User: A protein surface of loops and strands mixes greasy side chains, charges and backbone groups, and a binder has to make up for the water it strips from the polar ones. How can a nanobody manage that on the UbiC transcription regulator-associated domain-containing protein from Streptomyces?

The target, possibly one domain of the full protein: MPAPADIAARLGIAVEELCVRTVYEFLADGRPVQLSTSWEPYGLTAGTLVVLPEGGPHAGVGVVNRMATIGITVSHAVEQPEPRQATAEEASLLGIQKAALVTHIRRTYYSDQGQPVETADIVIPAALCEIVYEIPVGR

The starting nanobody: QLQLVESGGGLVQAGGSMRLSCAASGSSDTVASGWHRQAPGKQRELVAAIKDGRALYDDSVKGRFTISRDNTKNTVYLQMNSLKVEDTAVYYCARLVEIGVILENYWGQGTQVTVSS

Predicted complex (target, then binder):
């Protein structure tokens, strides 16, 4: 089965290229507070120890460090937050009402060579999510 | 669909040995299997991986830990020898499964390993 077309586009790969998909559930006090689906090109890590991304209830934080161990410097991320209603599956997994408001963040990490190395769909109940920007103002 | 269950953790004295097991229920086209750990106050790290009969290890465990797979029991093991206090962590198994062009990563809930001095 091919990767979703939008995932292939985010990663700059052909639709038929192998991707590693990892689903993370972030917990606070035993309650799910975040879902994340992470995608990375298989060819990037295939012959290395890091072909298996971090798992467990607090996973997803180590993409930058994991890529560094194989010589890939992650230089920046692009995040695209979108408020929307939860899907039925998201509502069930998060323990929230059907169609409750969530913040959906599409995040892509890029290498210092400009290559996308990982893209993720992050879903947080809106009641638990505050997005804060610290914007330098200068000349 | 795929469920991974770790077992074999517990308390052990420094210098001792312990074997962790990770049994999978369900059929799968496994590409790679591995073990991660997360020590108190530290980030999660991949400890060992096995793919096509080849094992890879983090430098901190080379020569002490051995990953292996029993295909007849659909089980992956981590044999831990010469255990040190710094090996204390929650250990998670992981399995990379091929579904078409998607390689899906599954993991278990973790098992505590505590090494006493």
């Amino acid at each position: 089965m091919p990767a979703p077309a939008d995932i292939a586009a985010r990663l700059g790969i052909a639709v038929e290229e192998l991707c590693v998909r990892t689903v993370y559930e972030f917990l606070a006090d035993g309650r799910p507070v975040q879902l994340s689906t992470s995608w990375e090109p298989y060819g990037l890590t295939a012959g290395t120890l890091v072909v298996l991304p971090e798992g467990g209830p607090h996973a997803g934080v180590g993409v930058v460090n994991r890529m560094a161990t194989i010589g890939i410097t992650v230089s920046h991320a692009v995040e695209q937050p979108e408020p929307r209603q939860a899907t039925a599956e998201e509502a069930s997994l998060l323990g929230i009402q059907k169609a409750a408001l969530v913040t959906h963040i599409r995040r892509t990490y890029y290498s210092d060579q400009g290559q996308p190395v990982e893209t993720a769909d992050i879903v947080i109940p809106a009641a638990l999510c505050e997005i804060v920007y610290e914007i330098p103002v200068g000349r | 669909q795929l469920q991974l269950v770790e077992s074999g953790g517990g308390l052990v004295q420094a210098g001792g040995s312990m074997r962790l097991s990770c049994a999978a229920s369900g059929s799968s086209d496994t590409v790679a299997s591995g073990w991660h750990r997360q020590a108190p106050g530290k980030q999660r790290e991949l400890v060992a991986a096995i793919k096509d009969g080849r094992a890879l290890y983090d430098d901190s465990v080379k020569g002490r830990f051995t990953i292996s797979r029993d295909n007849t029991k659909n089980t992956v093991y981590l044999q831990m020898n010469s255990l040190k206090v710094e090996d204390t962590a929650v250990y998670y198994c992981a399995r990379l499964v091929e579904i078409g062009v998607i390689l899906e990563n599954y993991w278990g809930q973790g098992t505590q390993v505590t090494v006493s001095s």

Reply: We can compare each variant with the current lead, the best design up to that point. All the structures and binding effects here come from computation, not measurement. Residues are numbered sequentially along each chain, not by an antibody scheme. The starting nanobody has no reliably modelled position on the target, so its contacts are unknown.

User: Is predicted binding weaker or stronger with K51T in the binder's CDR2 and L103K in its CDR3?

Reply: Weaker. The pair removes a positive charge from one loop and puts one in place of a hydrophobic residue in another. The variant cannot be placed reliably either, and neither mutation can be singled out.

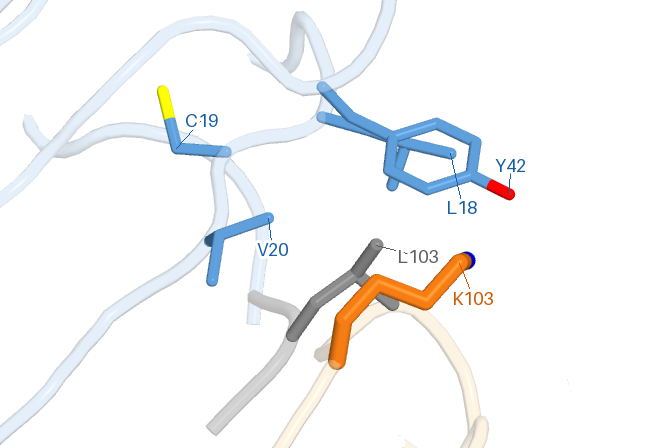
Binder mutation L103K, with the old side chain gray, the new one orange, and target residues L18, C19, V20 and Y42 blue. Here and below, any dashes link polar atoms that lie close in one sampled model; some don't hold up in repeat predictions, and the text doesn't count them.

User: True or false: a variant with L56V in CDR2 and I102L in CDR3 is expected to outperform the current lead.

Reply: False, it is expected to underperform. Both mutations keep a hydrophobic side chain while altering its branching, but there is no dependable complex to explain the result.

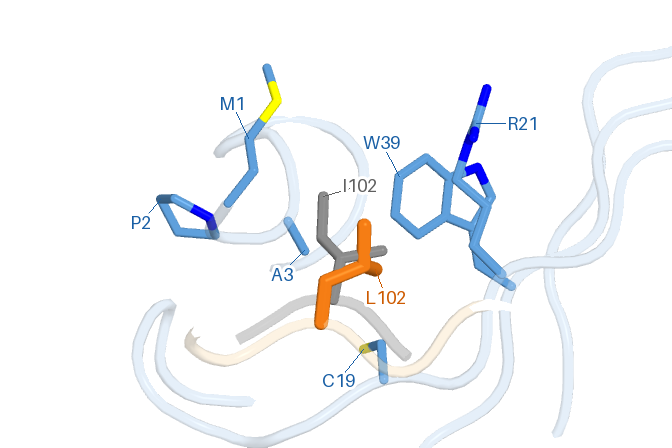
Binder mutation I102L with target residues M1, P2, A3, C19, R21 and W39.

User: Do V31L and S33I, both in CDR1, improve predicted recognition of the target?

Reply: No, predicted recognition worsens. Both add hydrophobic bulk, and with the binding mode still unresolved, it is unclear what that bulk meets.

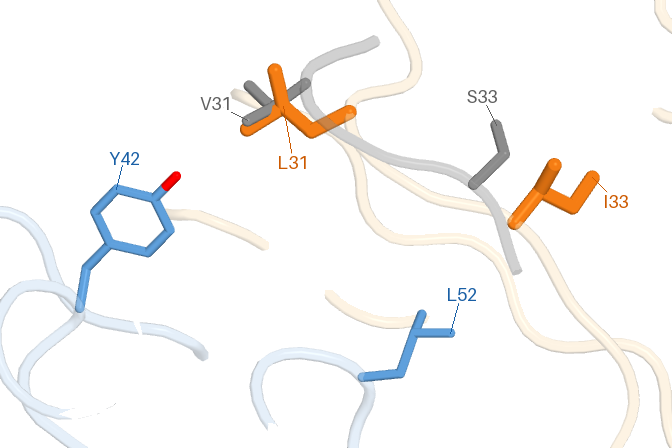
Binder mutations V31L and S33I with target residues Y42 and L52.

User: Is A49L in CDR2, together with L96K in CDR3, deleterious to modelled binding?

Reply: Yes, it is predicted to be deleterious. One mutation enlarges a small residue and the other makes a nonpolar position charged. The placement is too uncertain to say which matters.

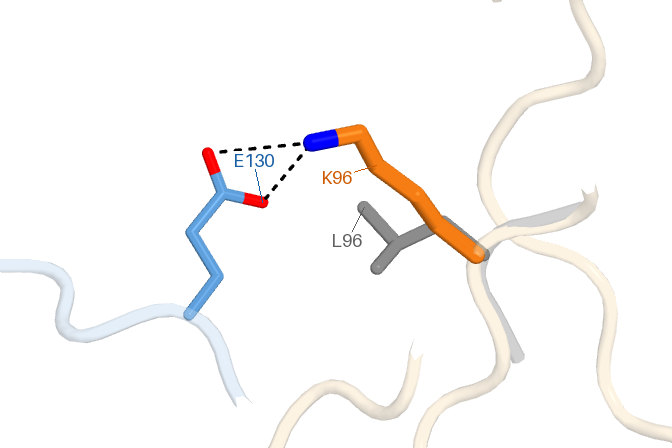
Binder mutation L96K with target residue E130, the old binder overlaid on the new pose.

User: Weaker or stronger: the binder with only L103E in CDR3?

Reply: Weaker, by prediction, and again without trustworthy contacts. Variants with either charge at binder position 103 fall behind, which suggests a preference for a hydrophobic side chain, though only this one isolates the position.

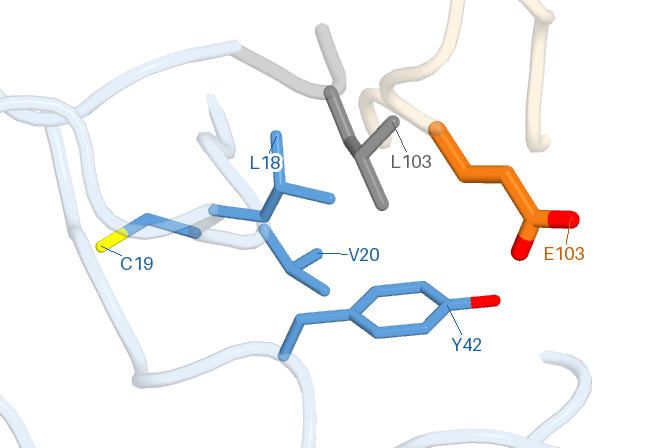
Binder mutation L103E with target residues L18, C19, V20 and Y42.

User: True or false: changing two CDR3 neighbours, L103Q and E104Y, would beat the current lead.

Reply: False, it is predicted to bind less well, and its orientation remains uncertain. Uncharged glutamine is still polar, so this fits the same preference at 103, although replacing the acid at 104 could also contribute.

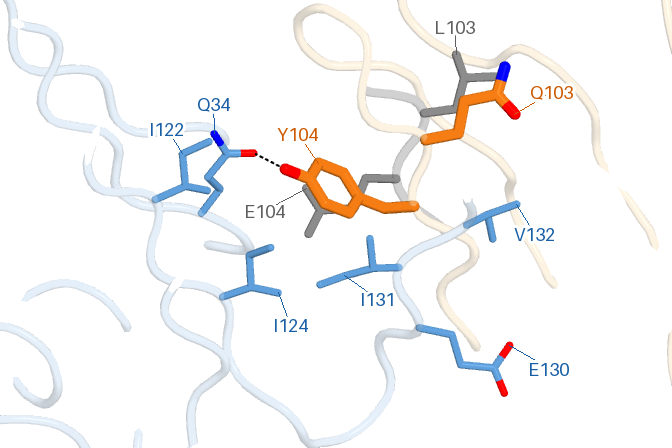
Binder mutations L103Q and E104Y with target residues Q34, I122, I124, E130, I131 and V132, the old binder overlaid on the new pose.

User: Does I99G in CDR3 confer improved recognition?

Reply: Yes, predicted recognition improves greatly, and this variant replaces the start as the current lead. The complex is now well defined, with a backbone hydrogen bond between binder G99 and target M1. Isoleucine branches right beside the backbone and restricts its shape, so removing it may let CDR3 settle against the target.

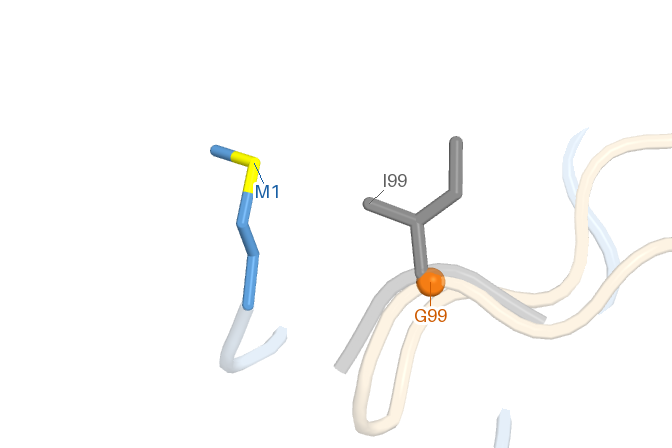
Binder mutation I99G with target residue M1.

User: In this lead, CDR3 residue N105 makes a backbone hydrogen bond with target R21. It also rests against target T22 and P53, hydrogen bonding to T22 and to the backbone of P53. Is N105F deleterious?

Reply: Yes, severely so in the prediction, and the binder no longer has a reliable placement. A phenyl ring cannot make the hydrogen bonds of an amide, and it may also be too large for this spot.

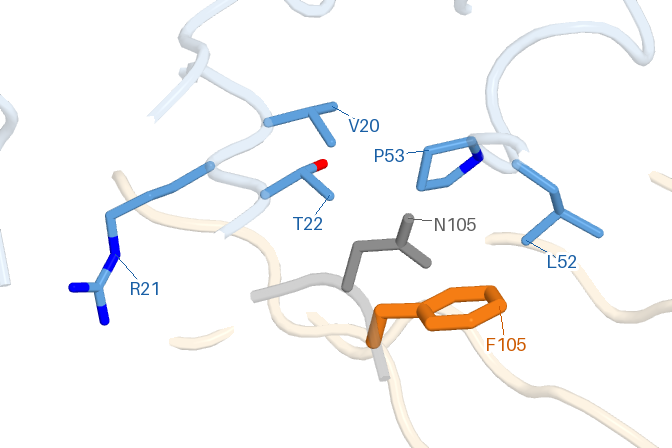
Binder mutation N105F with target residues V20, R21, T22, L52 and P53.

User: A32 in CDR1 only grazes target L52, while E104 in CDR3 lies against target R21 and forms a salt bridge with it. Weaker or stronger with A32V and E104D?

Reply: Much stronger, as modelled, so both join I99G in the current lead. V32 nestles against target Y42, V51 and L52, and D104 keeps the salt bridge with a shorter side chain. Binder H36, in the framework, gains contact with target L52 and a hydrogen bond to its backbone. Binder L56 trades target L49 for G47, while binder V31 and W107 lose target Y42 and Y24, respectively. Valine plausibly fills a hydrophobic patch that alanine hardly reaches, but the two mutations' contributions cannot be separated.

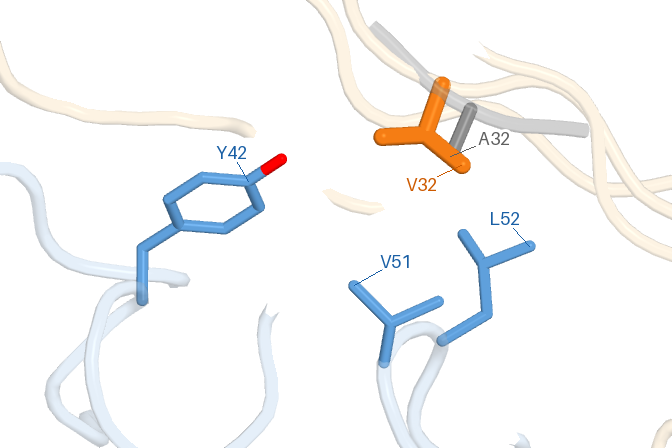
Binder mutation A32V with target residues Y42, V51 and L52.

User: Binder D104 now holds that salt bridge to target R21. Does D104Y improve recognition?

Reply: No, computed recognition worsens sharply. Tyrosine lies against R21 but cannot pair with its charge. Binder V101 also loses target L18, and binder W107 shifts from target G56 to E54. Aromatic contact seems a poor substitute for a carboxylate here.

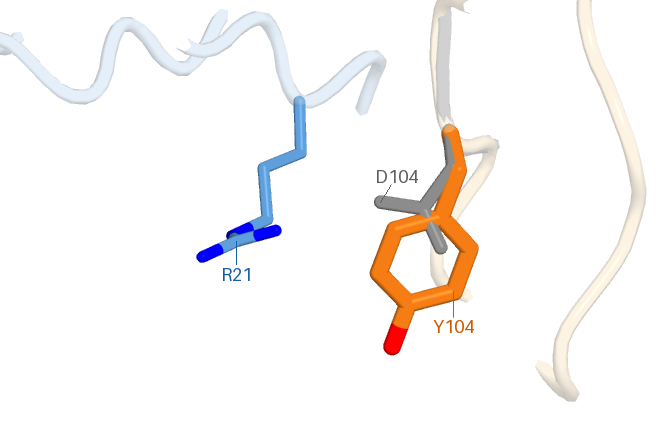
Binder mutation D104Y with target residue R21.

User: Binder N105 still touches target T22 and hydrogen bonds to it and to the backbones of R21 and P53. Is N105L deleterious?

Reply: Yes, predicted binding is far weaker. Leucine keeps the backbone bond to R21 and touches T22 and P53, but the hydrogen bonds to those two vanish, and binder A94 loses target L52. Since leucine is close to asparagine in size, the missing amide is a likelier explanation than bulk alone, and it would account for N105F too.

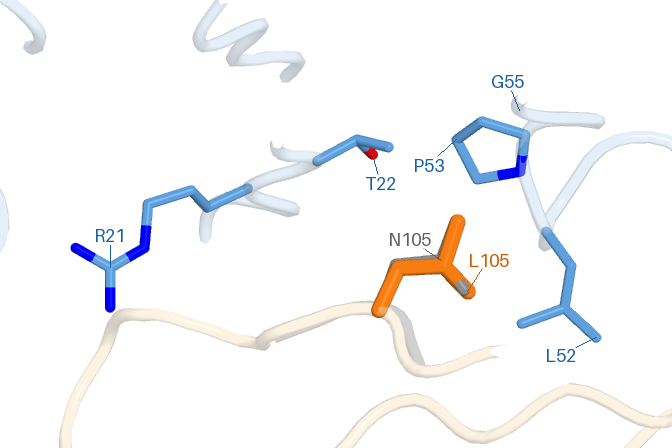
Binder mutation N105L with target residues R21, T22, L52, P53 and G55.

User: D104Q and N105E change both the binder's salt bridge partner for target R21 and its hydrogen bonding partner for T22 and P53. True or false: this variant would outperform the current lead.

Reply: False, it is predicted to underperform by a wide margin, with no dependable binding mode. Net charge is unchanged, so the position of the acid and the reach of the amide probably matter more than the total.

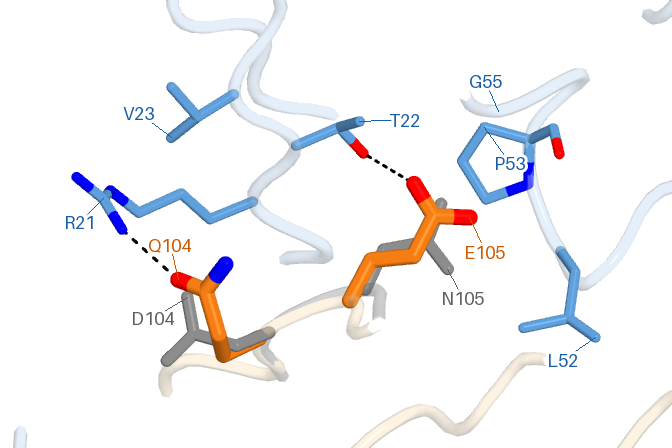
Binder mutations D104Q and N105E with target residues R21, T22, V23, L52, P53 and G55.

User: L56 in CDR2 contacts target G47 and T48, and I102 in CDR3 sits against target P2, A3, R21 and W39. Do L56I and I102T improve recognition?

Reply: No, modelled recognition is much worse. I56 contacts target T48 and L49, while T102 only brushes C19, R21 and W39. The neighbouring binder residue V101 loses its backbone bond to target M1 and its contacts with E16 and L18. Smaller, polar threonine may loosen this stretch of CDR3, though L56I could share the blame.

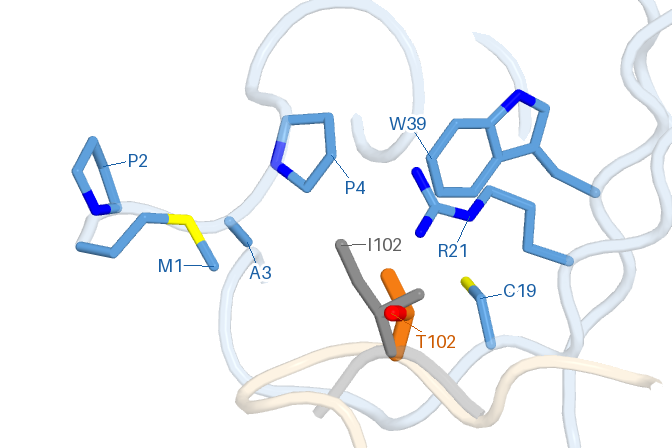
Binder mutation I102T with target residues M1, P2, A3, P4, C19, R21 and W39.

User: K51 in CDR2 makes only glancing contact with target Y42, as R95 in CDR3 does with target L52. Is K51I with R95L deleterious?

Reply: Yes, the predicted loss is large, and the complex becomes uncertain. Such light contacts do not explain it. One or both charged residues might support the binder's own loop structure.

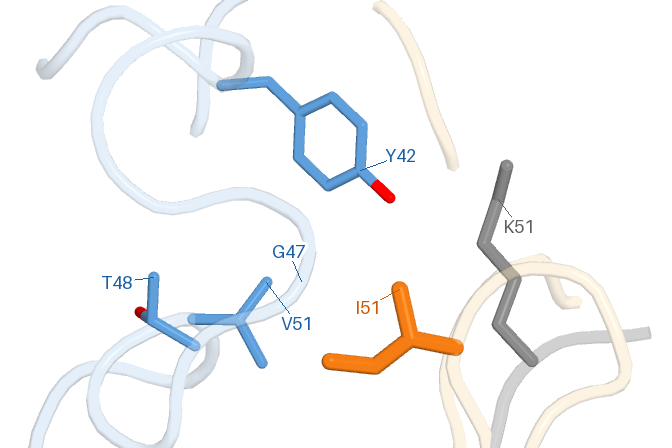
Binder mutation K51I with target residues Y42, G47, T48 and V51, the variant overlaid on the earlier design's pose.

User: G53 in CDR2 has no consistent contact with the target, and G99 in CDR3 has its backbone bond to target M1. Weaker or stronger with G53D and G99R?

Reply: Stronger, by prediction, and both are carried into the current lead. D53 has no regular partner on the target either, while R99 gives up the M1 bond and comes close to the like charge of target R21. These contacts do not account for the gain. Position 99 evidently need not be glycine, and arginine also lacks isoleucine's branching beside the backbone.

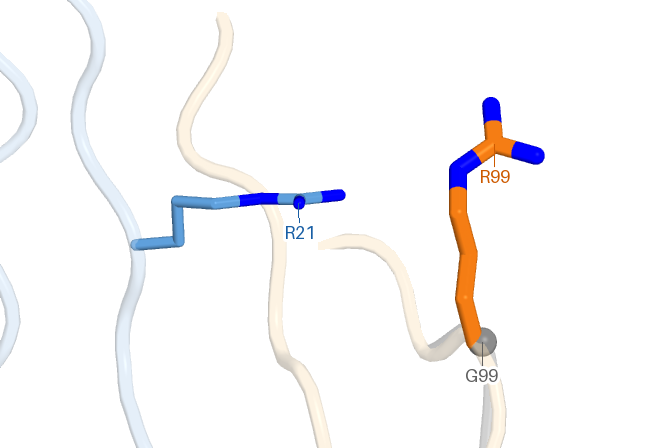
Binder mutation G99R with target residue R21.

User: Which design ranks highest overall?

Reply: That one, which differs from the start by A32V, G53D, I99R and E104D. It is predicted to bind far better than the start, with a confidently modelled interface.

Its sequence: QLQLVESGGGLVQAGGSMRLSCAASGSSDTVVSGWHRQAPGKQRELVAAIKDDRALYDDSVKGRFTISRDNTKNTVYLQMNSLKVEDTAVYYCARLVERGVILDNYWGQGTQVTVSS

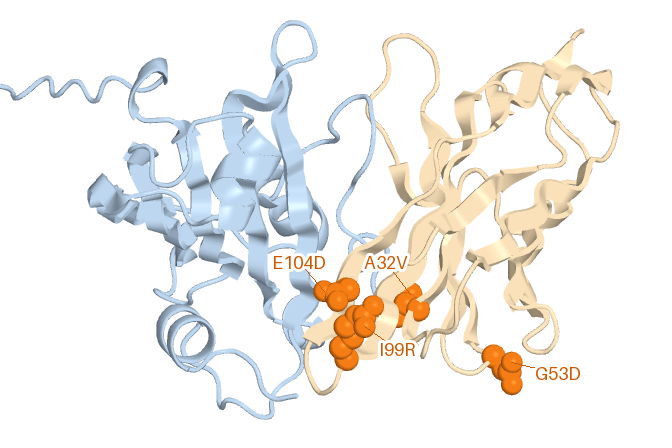
The whole final complex, with the target pale blue, the binder pale orange and the side chains that differ from the start as orange spheres.

User: What does this target want from a binder?

Reply: The predictions favor a CDR3 that runs along the target's strand from C19 to T22, with binder V101, L103 and N105 making backbone hydrogen bonds to it. They favor hydrophobic side chains at binder positions 101 to 103: valine against target P2, A3, E16 and L18, isoleucine against A3, R21 and W39, and leucine against L18, C19, V20 and Y42. Next come an acid at 104 to pair with target R21 and asparagine at 105 to hydrogen bond with T22 and P53.

A second patch centers on target L52, surrounded by the binder's nonpolar V32, L46, A94 and L96, with H36 bonding to its backbone. Binder Q43, R44, L56 and W107 extend the contact along the same target loop.

The predictions disfavor isoleucine at binder position 99, a charge at 103, loss of the acid at 104 and hydrophobic replacements at 105. On the weaker evidence of paired mutations, they also argue against polar residues at 102 or 103, and against making K51 and R95 both hydrophobic.